Interviewer: The target is an N-acetyltransferase domain-containing protein from Pseudomonadota. Where does the binder sit on it?

Designer: On a site spanning helices, strands and loops, with both hydrophobic and acidic side chains. All structures here are computer models, and every binding outcome is predicted from them rather than measured.

Interviewer: The target sequence is: MNLHYRPAHPDDAAACIDLRGRTRENAFSAEDLRALGITPESWRDGIRDGSLPGVVALADGALAGYCFGDRDSGEILVLALLPACEGRGIGRALLDQVMQTLRGLGHERLFLSCAADPGVRSHGFYRRLGWTPTGEIDAAGDEVLAYRFR

The starting design, a 93-residue minibinder, is: IPERFLKMAALLQAALAPHAEVELEEASPEEVLLIVRLRVRDPSGREETHTREVRIPRRAPQSSLEKEFLMALSEARRFIALVQAGRVEEFYQ

The two are predicted to dock like this:
């Protein structure tokens, strides 16, 4: 597998939205995402104006995953990876790069939501990378984690 | 009720029309209650109903807010499709 990481371009938006429907967990169809205003157009605009900083991972030239943050809040909004690309350090590399971008924009503290269930892959992933629970859990069973740069 | 909740509720209402009534209520100073009430007719003309209620923190991260509304939409669309196909029992499986 030949991996390449680069900043997200506006033209990546459609492929990213499509991939979001093909992940192992939290997959939502493009139709459902569009109905709630999560569209290639809205992501293209956010990438273009810098409000949605992101990185894409290409495996053998094909989109394997991505991570996007929110410029203004310091939230990691989404980290998505094709199931076949899991367990290869791709998720960490994507996350690290977006975290560095958000730090460079002045954020001292980042936050995200992930599954609170210990049996779900993402539960341990962020914790091993130094993210800690805030104690908040929503009705979907997600918890809010925070990360503070030193 | 925060504007970002109102925007999402309007989109959800529009996506589920005419089968749904979507409401937002202040459950407490710290939580918003999302209520989705479905009414859908099956092929025999019988009306089936379903209600989803979920409390969402007022200050929930944006991704959490989006996920809650996406889950509500997905559940509602599944209910509508099954009722319209005369297969509502599968919804409760």
């Amino acid at each position: 597998m030949n991996l390449h990481y680069r900043p997200a371009h506006p033209d990546d938006a459609a492929a990213c939205i499509d991939l979001r429907g093909r992940t192992r967990e939290n997959a939502f169809s493009a139709e459902d995402l569009r109905a709630l205003g999560i569209t290639p157009e809205s992501w293209r605009d956010g990438i273009r104006d810098g409000s949605l900083p992101g990185v894409v991972a290409l495996a053998d030239g094909a989109l394997a995953g991505y991570c996007f943050g929110d410029r203004d809040s310091g939230e990691i909004l989404v980290l998505a990876l094709l199931p076949a690309c899991e367990g290869r350090g791709i998720g960490r590399a994507l996350l690290d790069q977006v975290m560095q971008t958000l730090r460079g924009l002045g954020h001292e503290r980042l936050f995200l939501s992930c599954a609170a269930d210990p049996g779900v892959r993402s539960h341990g992933f962020y914790r091993r990378l130094g993210w800690t629970p805030t104690g908040e859990i929503d009705a979907a069973g997600d918890e809010v984690l925070a990360y503070r740069f030193r | 009720i925060p504007e970002r909740f109102l925007k999402m509720a309007a989109l959800l209402q529009a996506a589920l029309a005419p089968h749904a009534e979507v409401e937002l209520e202040e459950a407490s100073p710290e939580e918003v209650l999302l209520i989705v009430r479905l009414r859908v007719r099956d092929p025999s003309g019988r009306e089936e109903t379903h209600t989803r209620e979920v409390r969402i923190p007022r200050r929930a991260p944006q991704s959490s807010l989006e996920k809650e509304f996406l889950m509500a939409l997905s559940e509602a669309r599944r209910f509508i499709a099954l009722v319209q196909a005369g297969r509502v029992e599968e919804f409760y499986q």

Each trial mutates the best design so far, the template. Take histidine in place of the binder's Ser74, which grazes the target's Asp32 from helix 2. Is it expected to keep, gain or lose binding?

Designer: It is predicted to lose a great deal. Histidine also only grazes Asp32. Elsewhere, the binder's Glu68 gains packing on Ala139, while its Pro61 and Lys67 lose packing on Phe111 and Asp142. The bulkier ring may shift the helix.

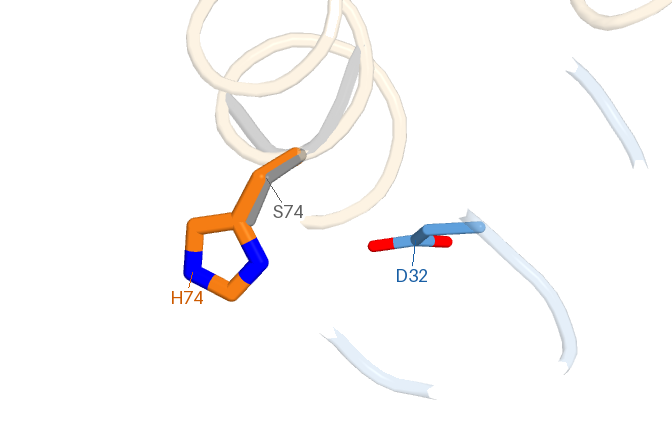
Histidine in place of Ser74 near the target's Asp32, with the old binder overlaid on the new pose, the old side chain gray, the new orange and target residues blue. Throughout, dashed lines are the polar contacts of just the one model drawn; the text goes by what most predictions agree on, which may be fewer bonds.

Interviewer: Now isoleucine in place of Leu11, lysine in place of Glu66, glutamine in place of Glu68 and glutamate in place of Leu73. On the target, Leu11 touches Leu36, Glu66 touches Ile38, Glu68 hydrogen-bonds to the Ala139 and Ala140 backbone, and Leu73 touches Asp32 and Leu36. A stronger partner?

Designer: No, a far weaker one in prediction, with no reliable placement on the target. Glutamate beside the target's Asp32 could be repelled, but no mutation is isolated.

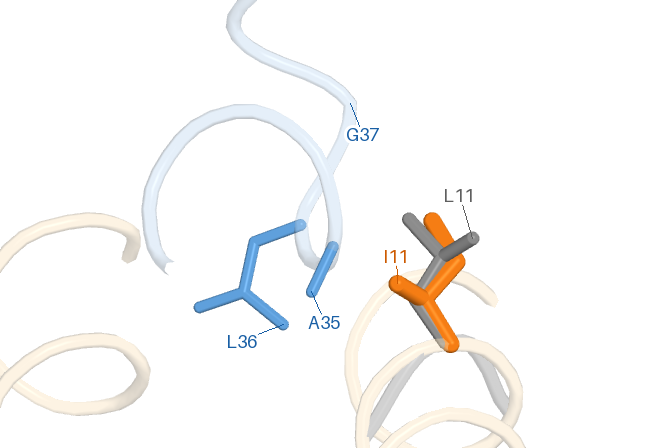
Isoleucine in place of Leu11, overlaid on the earlier pose, with the target's Ala35, Leu36 and Gly37.

Interviewer: Does glutamate in place of Ala81, a helix 2 residue without steady target contact, tighten or loosen the modelled complex?

Designer: It tightens it, and this variant becomes the template. Glutamate makes no steady contact either, so the interface offers no explanation.

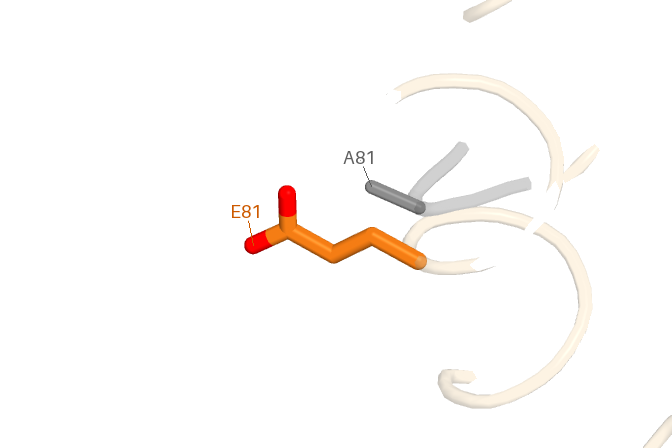
Glutamate in place of Ala81, with no target residue close enough to draw.

Interviewer: Evaluate lysine in place of Glu68, the helix 2 residue hydrogen-bonded to the backbone of the target's Ala140.

Designer: Predicted affinity falls sharply. Lysine forms a salt bridge with the target's Asp138 but gives up the backbone bond. The binder's Ser64 also loses its hydrogen bond to Ser113, and its Lys67 loses Asn26 and the Asp142 salt bridge. Glutamate's ability to accept a hydrogen bond seems to outweigh matching the nearby charge.

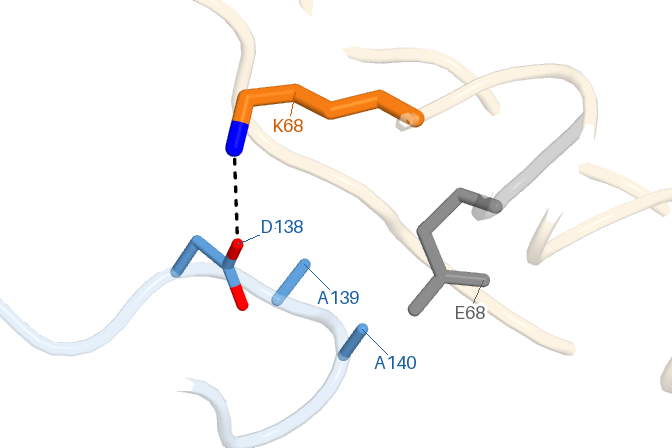
Lysine in place of Glu68, with the target's Asp138, Ala139 and Ala140.

Interviewer: Leu11, in helix 1, rests against the target's Leu36. Should phenylalanine in its place keep, gain or lose binding?

Designer: It is likely to lose binding. The ring reaches the target's Gly37 as well as Leu36, and the binder's Leu12 joins in on Leu36, but its Met71 leaves Phe28. Extra bulk may disturb how the helices sit.

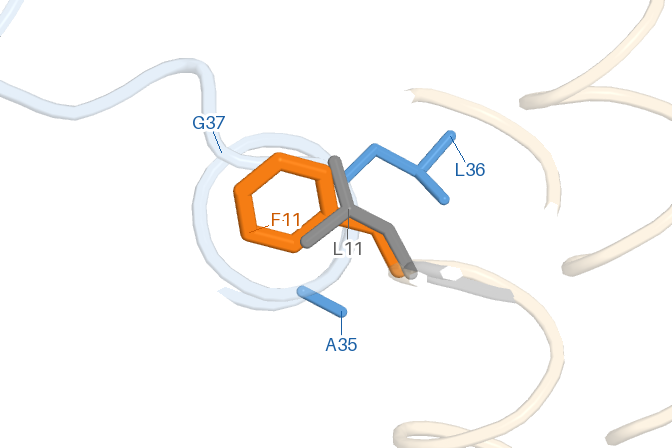
Phenylalanine in place of Leu11, with the target's Ala35, Leu36 and Gly37.

Interviewer: Consider isoleucine in place of Leu11, valine in place of Ala15, methionine in place of Glu68 and lysine in place of Arg77. On the target, these touch Leu36, Ala35 lightly, the Ala140 backbone, and Glu31 and Asp32 through salt bridges, respectively. Is that a stronger partner?

Designer: No, a much weaker one is predicted, and its position is uncertain. Methionine is a poor substitute for a hydrogen-bonding carboxylate, though any of the mutations could contribute.

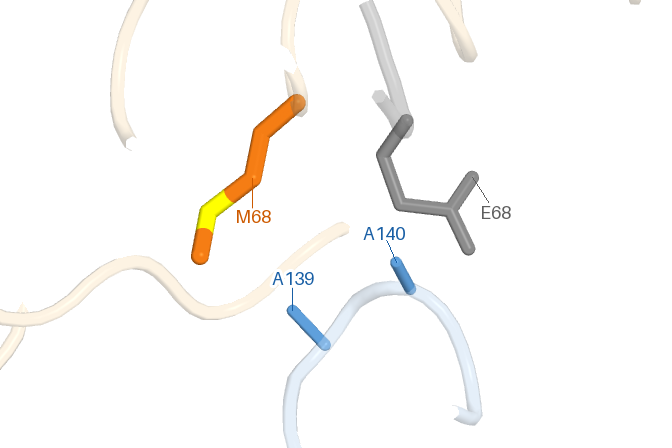
Methionine in place of Glu68, with the target's Ala139 and Ala140.

Interviewer: Met8, in helix 1, lies against the target's Leu36. Does lysine in its place tighten or loosen the modelled complex?

Designer: It tightens it, so Lys8 joins Glu81 in the template. Lysine hydrogen-bonds to the backbone of Leu36. Its long chain ends in a donor suited to a carbonyl oxygen, which probably serves better than methionine's packing.

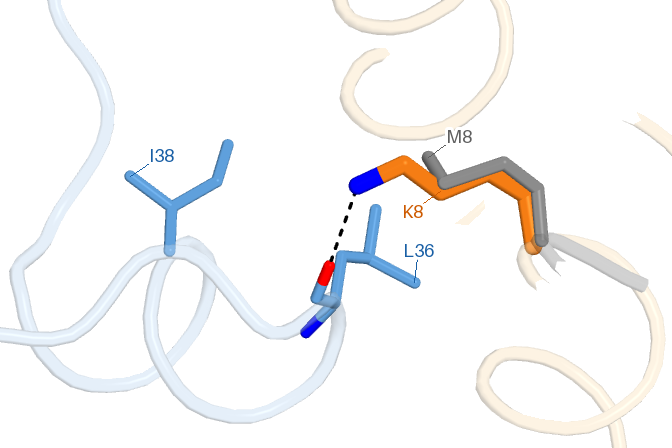
Lysine in place of Met8, with the target's Leu36 and Ile38.

Interviewer: Evaluate methionine in place of Lys8, valine in place of Pro61, glutamate in place of Lys67 and aspartate in place of Phe69. On the target, Lys8 bonds to Leu36 and Phe69 brushes it; Pro61 covers Phe111, Ser113 and Val144; Lys67 binds Asn26 and Asp142.

Designer: Computed affinity drops steeply, and no dependable pose emerges. Turning the salt bridge with the target's Asp142 into repulsion is one plausible cause among several.

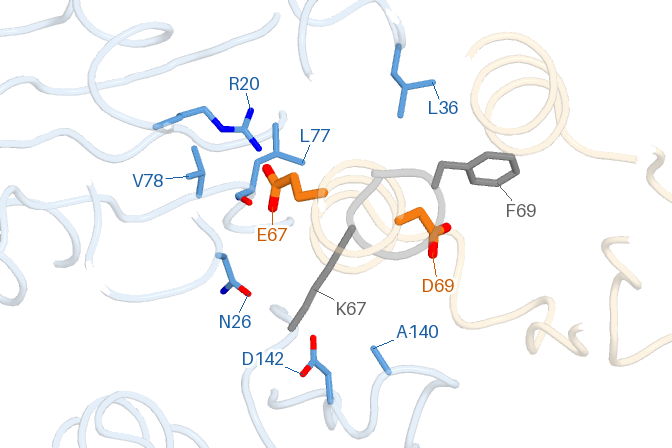
Glutamate in place of Lys67 and aspartate in place of Phe69, overlaid on the earlier pose, with target residues including Asn26, Leu36 and Asp142.

Interviewer: Glu53, in strand 3, has no steady target contact. Is arginine in its place expected to keep, gain or lose binding?

Designer: It is likely to keep it, and the template stands. Arginine makes no steady contact either, which may be why reversing the charge matters so little.

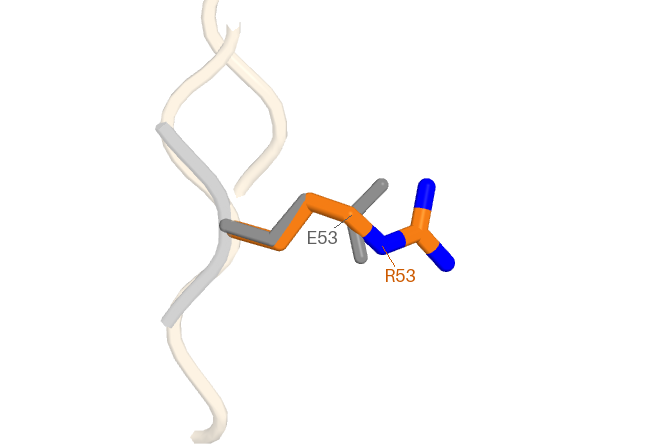
Arginine in place of Glu53, with no target residue near enough to show.

Interviewer: Ser63, early in helix 2, hydrogen-bonds to the target's Glu75 through both backbone and side chain, and touches Leu77. Does asparagine in its place make a stronger partner?

Designer: No, a weaker one in prediction. Asparagine keeps the backbone bond, but its side chain bonds to the target's Ser113 instead, and the Leu77 contact goes. The binder's Pro61 also leaves Ser113. A small hydroxyl apparently suits Glu75 better.

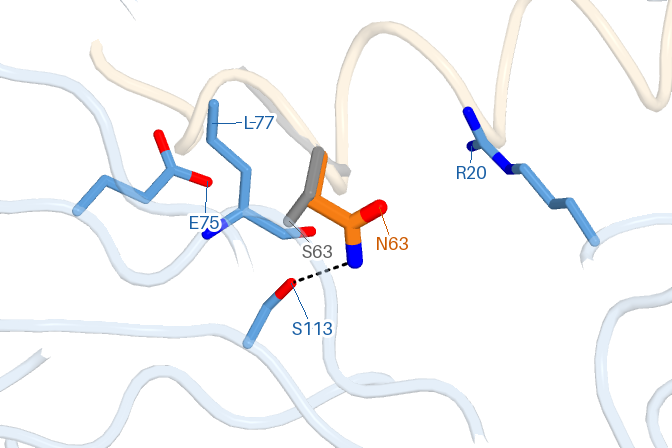
Asparagine in place of Ser63, with the target's Arg20, Glu75, Leu77 and Ser113.

Interviewer: Leu73, in helix 2, sits against the target's Asp32 and Leu36. Does methionine in its place tighten or loosen the modelled complex?

Designer: It loosens it greatly. Methionine keeps those contacts and adds the target's Ala35, while the binder's Met71 loses Phe28. Compact, branched leucine may seat the helix better than a longer, flexible chain.

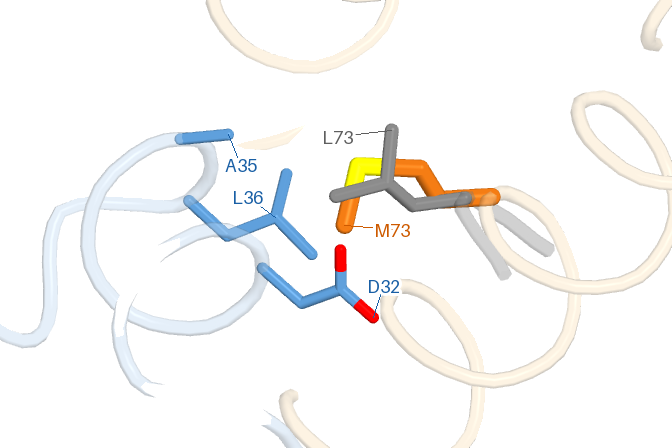
Methionine in place of Leu73, with the target's Asp32, Ala35 and Leu36.

Interviewer: Evaluate proline in place of Arg55, tryptophan in place of Phe69, and phenylalanine in place of both Leu70 and Met71. Arg55 and Phe69 skim the target's Ala139 and Leu36. Leu70 nestles among Phe28, Asp32, Leu33 and Leu36, and Met71 meets Phe28.

Designer: Predicted affinity decreases greatly, with no trustworthy pose. Larger rings could crowd the interface, and proline could disrupt strand 3, but these effects cannot be separated.

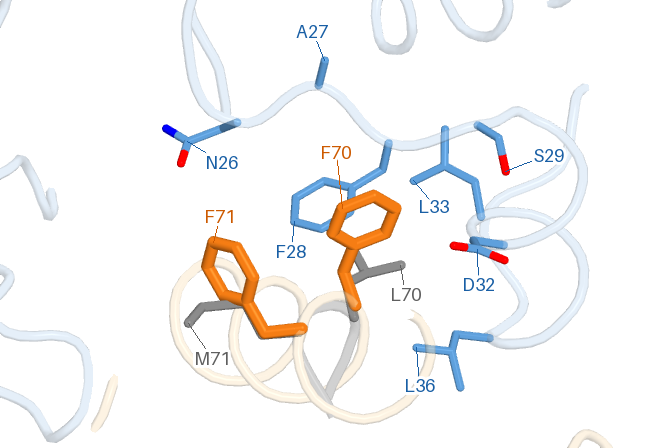
Phenylalanine in place of Leu70 and Met71, overlaid on the earlier pose, with target residues including Phe28, Asp32, Leu33 and Leu36.

Interviewer: Take glycine in place of Ala15, glutamine in place of Arg55, aspartate in place of Glu66 and lysine in place of Arg77. The first two graze the target's Ala35 and Ala139, Glu66 touches Ile38, and Arg77 pairs with Glu31 and Asp32. Keep, gain or lose?

Designer: A large loss is predicted. Most contacts survive, including the salt bridges, although lysine lacks arginine's packing on Glu31 and glycine leaves Ala35. The binder's Pro61 gains Glu75, while its Pro57 loses Asp138 and its Lys67 loses Asn26. Small disturbances may add up, with no single culprit identifiable.

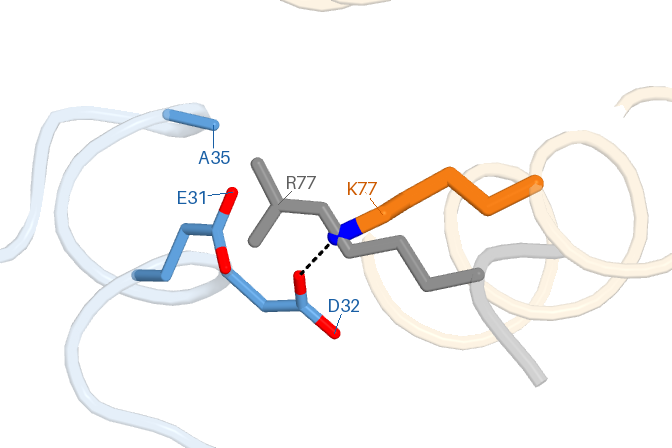
Lysine in place of Arg77, with the target's Glu31, Asp32 and Ala35.

Interviewer: Glu68 lies near the target's like-charged Asp138, touches Ala139 and Ala140, and bonds to the Ala140 backbone. Does alanine in its place make a stronger partner?

Designer: No, a far weaker one in the model. Alanine makes no steady contact. As with lysine, removing the repulsion apparently cannot repay the loss of glutamate's hold on that loop.

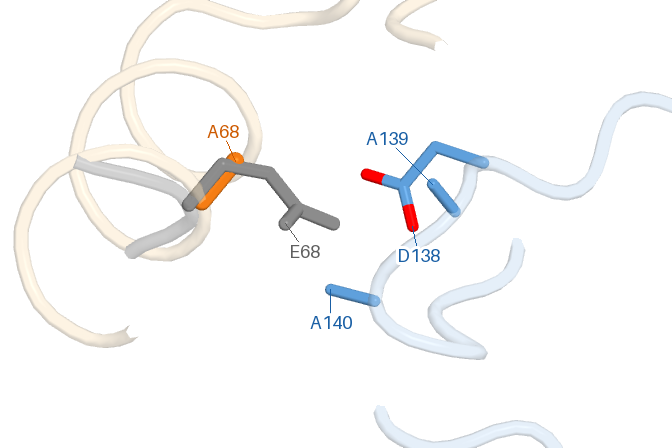
Alanine in place of Glu68, with the target's Asp138, Ala139 and Ala140.

Interviewer: Does serine in place of Thr49, a strand 3 residue without steady target contact, tighten or loosen the modelled complex?

Designer: Neither appreciably, so Thr49 stays. Serine also stays clear of the target, and the binder's Glu68 loses its packing on Ala140 at no evident cost.

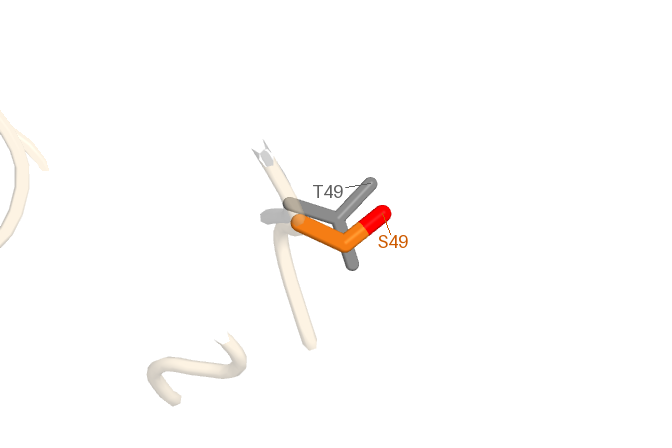
Serine in place of Thr49, with no target residue within drawing range.

Interviewer: Evaluate methionine in place of Ile1, glycine in place of both Ala9 and Ala20, and asparagine in place of Arg59. None of the original residues steadily touches the target.

Designer: Predicted affinity increases, and all four enter the template. Only Asn59, in a loop, reaches the target, just brushing Glu136. That hardly explains the gain, and no mutation can be credited alone.

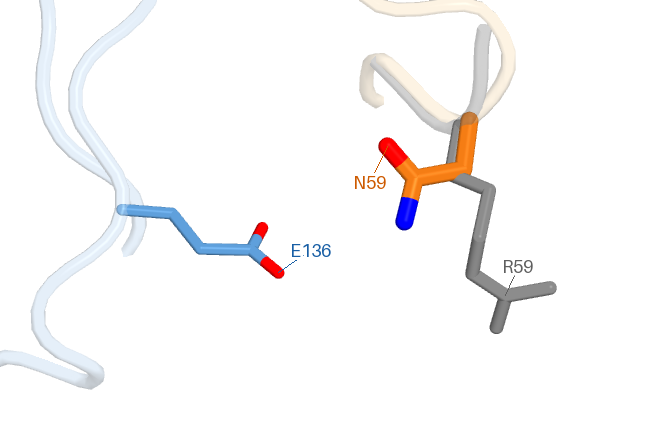
Asparagine in place of Arg59, with the target's Glu136.

Interviewer: Pro61, in the loop before helix 2, covers the target's Phe111, Ser113 and Val144. Is alanine in its place expected to keep, gain or lose binding?

Designer: It is likely to lose binding. Alanine retains only Phe111. Proline's ring probably both fills this patch and stiffens the loop.

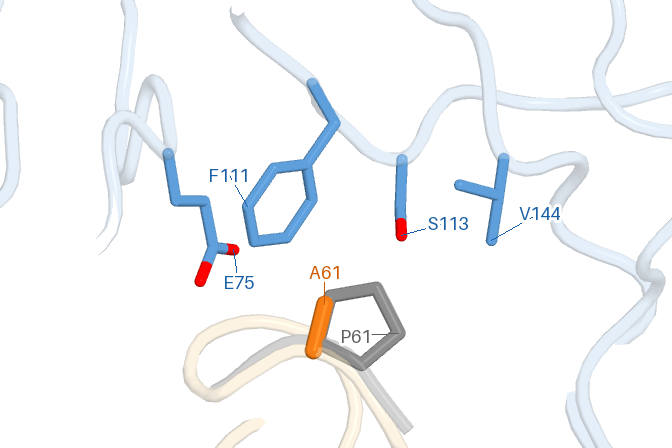
Alanine in place of Pro61, with the target's Glu75, Phe111, Ser113 and Val144.

Interviewer: Which design is best overall?

Designer: The one carrying Met1, Lys8, Gly9, Gly20, Asn59 and Glu81. It is predicted to bind far better than the start, with a confidently modelled interface.

Its sequence is: MPERFLKKGALLQAALAPHGEVELEEASPEEVLLIVRLRVRDPSGREETHTREVRIPRNAPQSSLEKEFLMALSEARRFIELVQAGRVEEFYQ

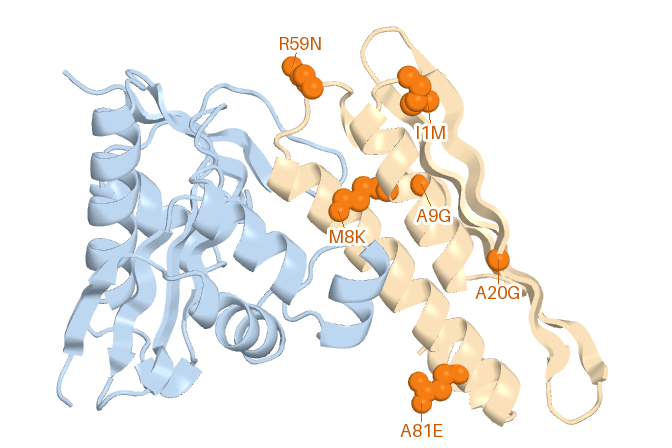
The final complex, with the target pale blue, the binder pale orange and side chains differing from the start as orange spheres.

Interviewer: What does this target want from a binder?

Designer: The predictions favor leucines at binder positions 11 and 73 against the target's Leu36, with Lys8 bonding to its backbone. They favor Pro61 on the strand patch, a small hydroxyl at 63 for Glu75, and glutamate at 68 for the Ala140 backbone, despite nearby Asp138.

The models also place the binder's hydrophobic Leu70 and Met71 on Phe28, and its positive Lys67 and Arg77 against Asp142 and Asp32, though none of these is mutated alone.

The predictions argue against bulkier or longer side chains at 11, 63, 73 and 74, against trimming 61 or 68 to alanine, and against reversing the charge at 68. An added contact is no guarantee of better predicted binding, especially when established ones slip elsewhere.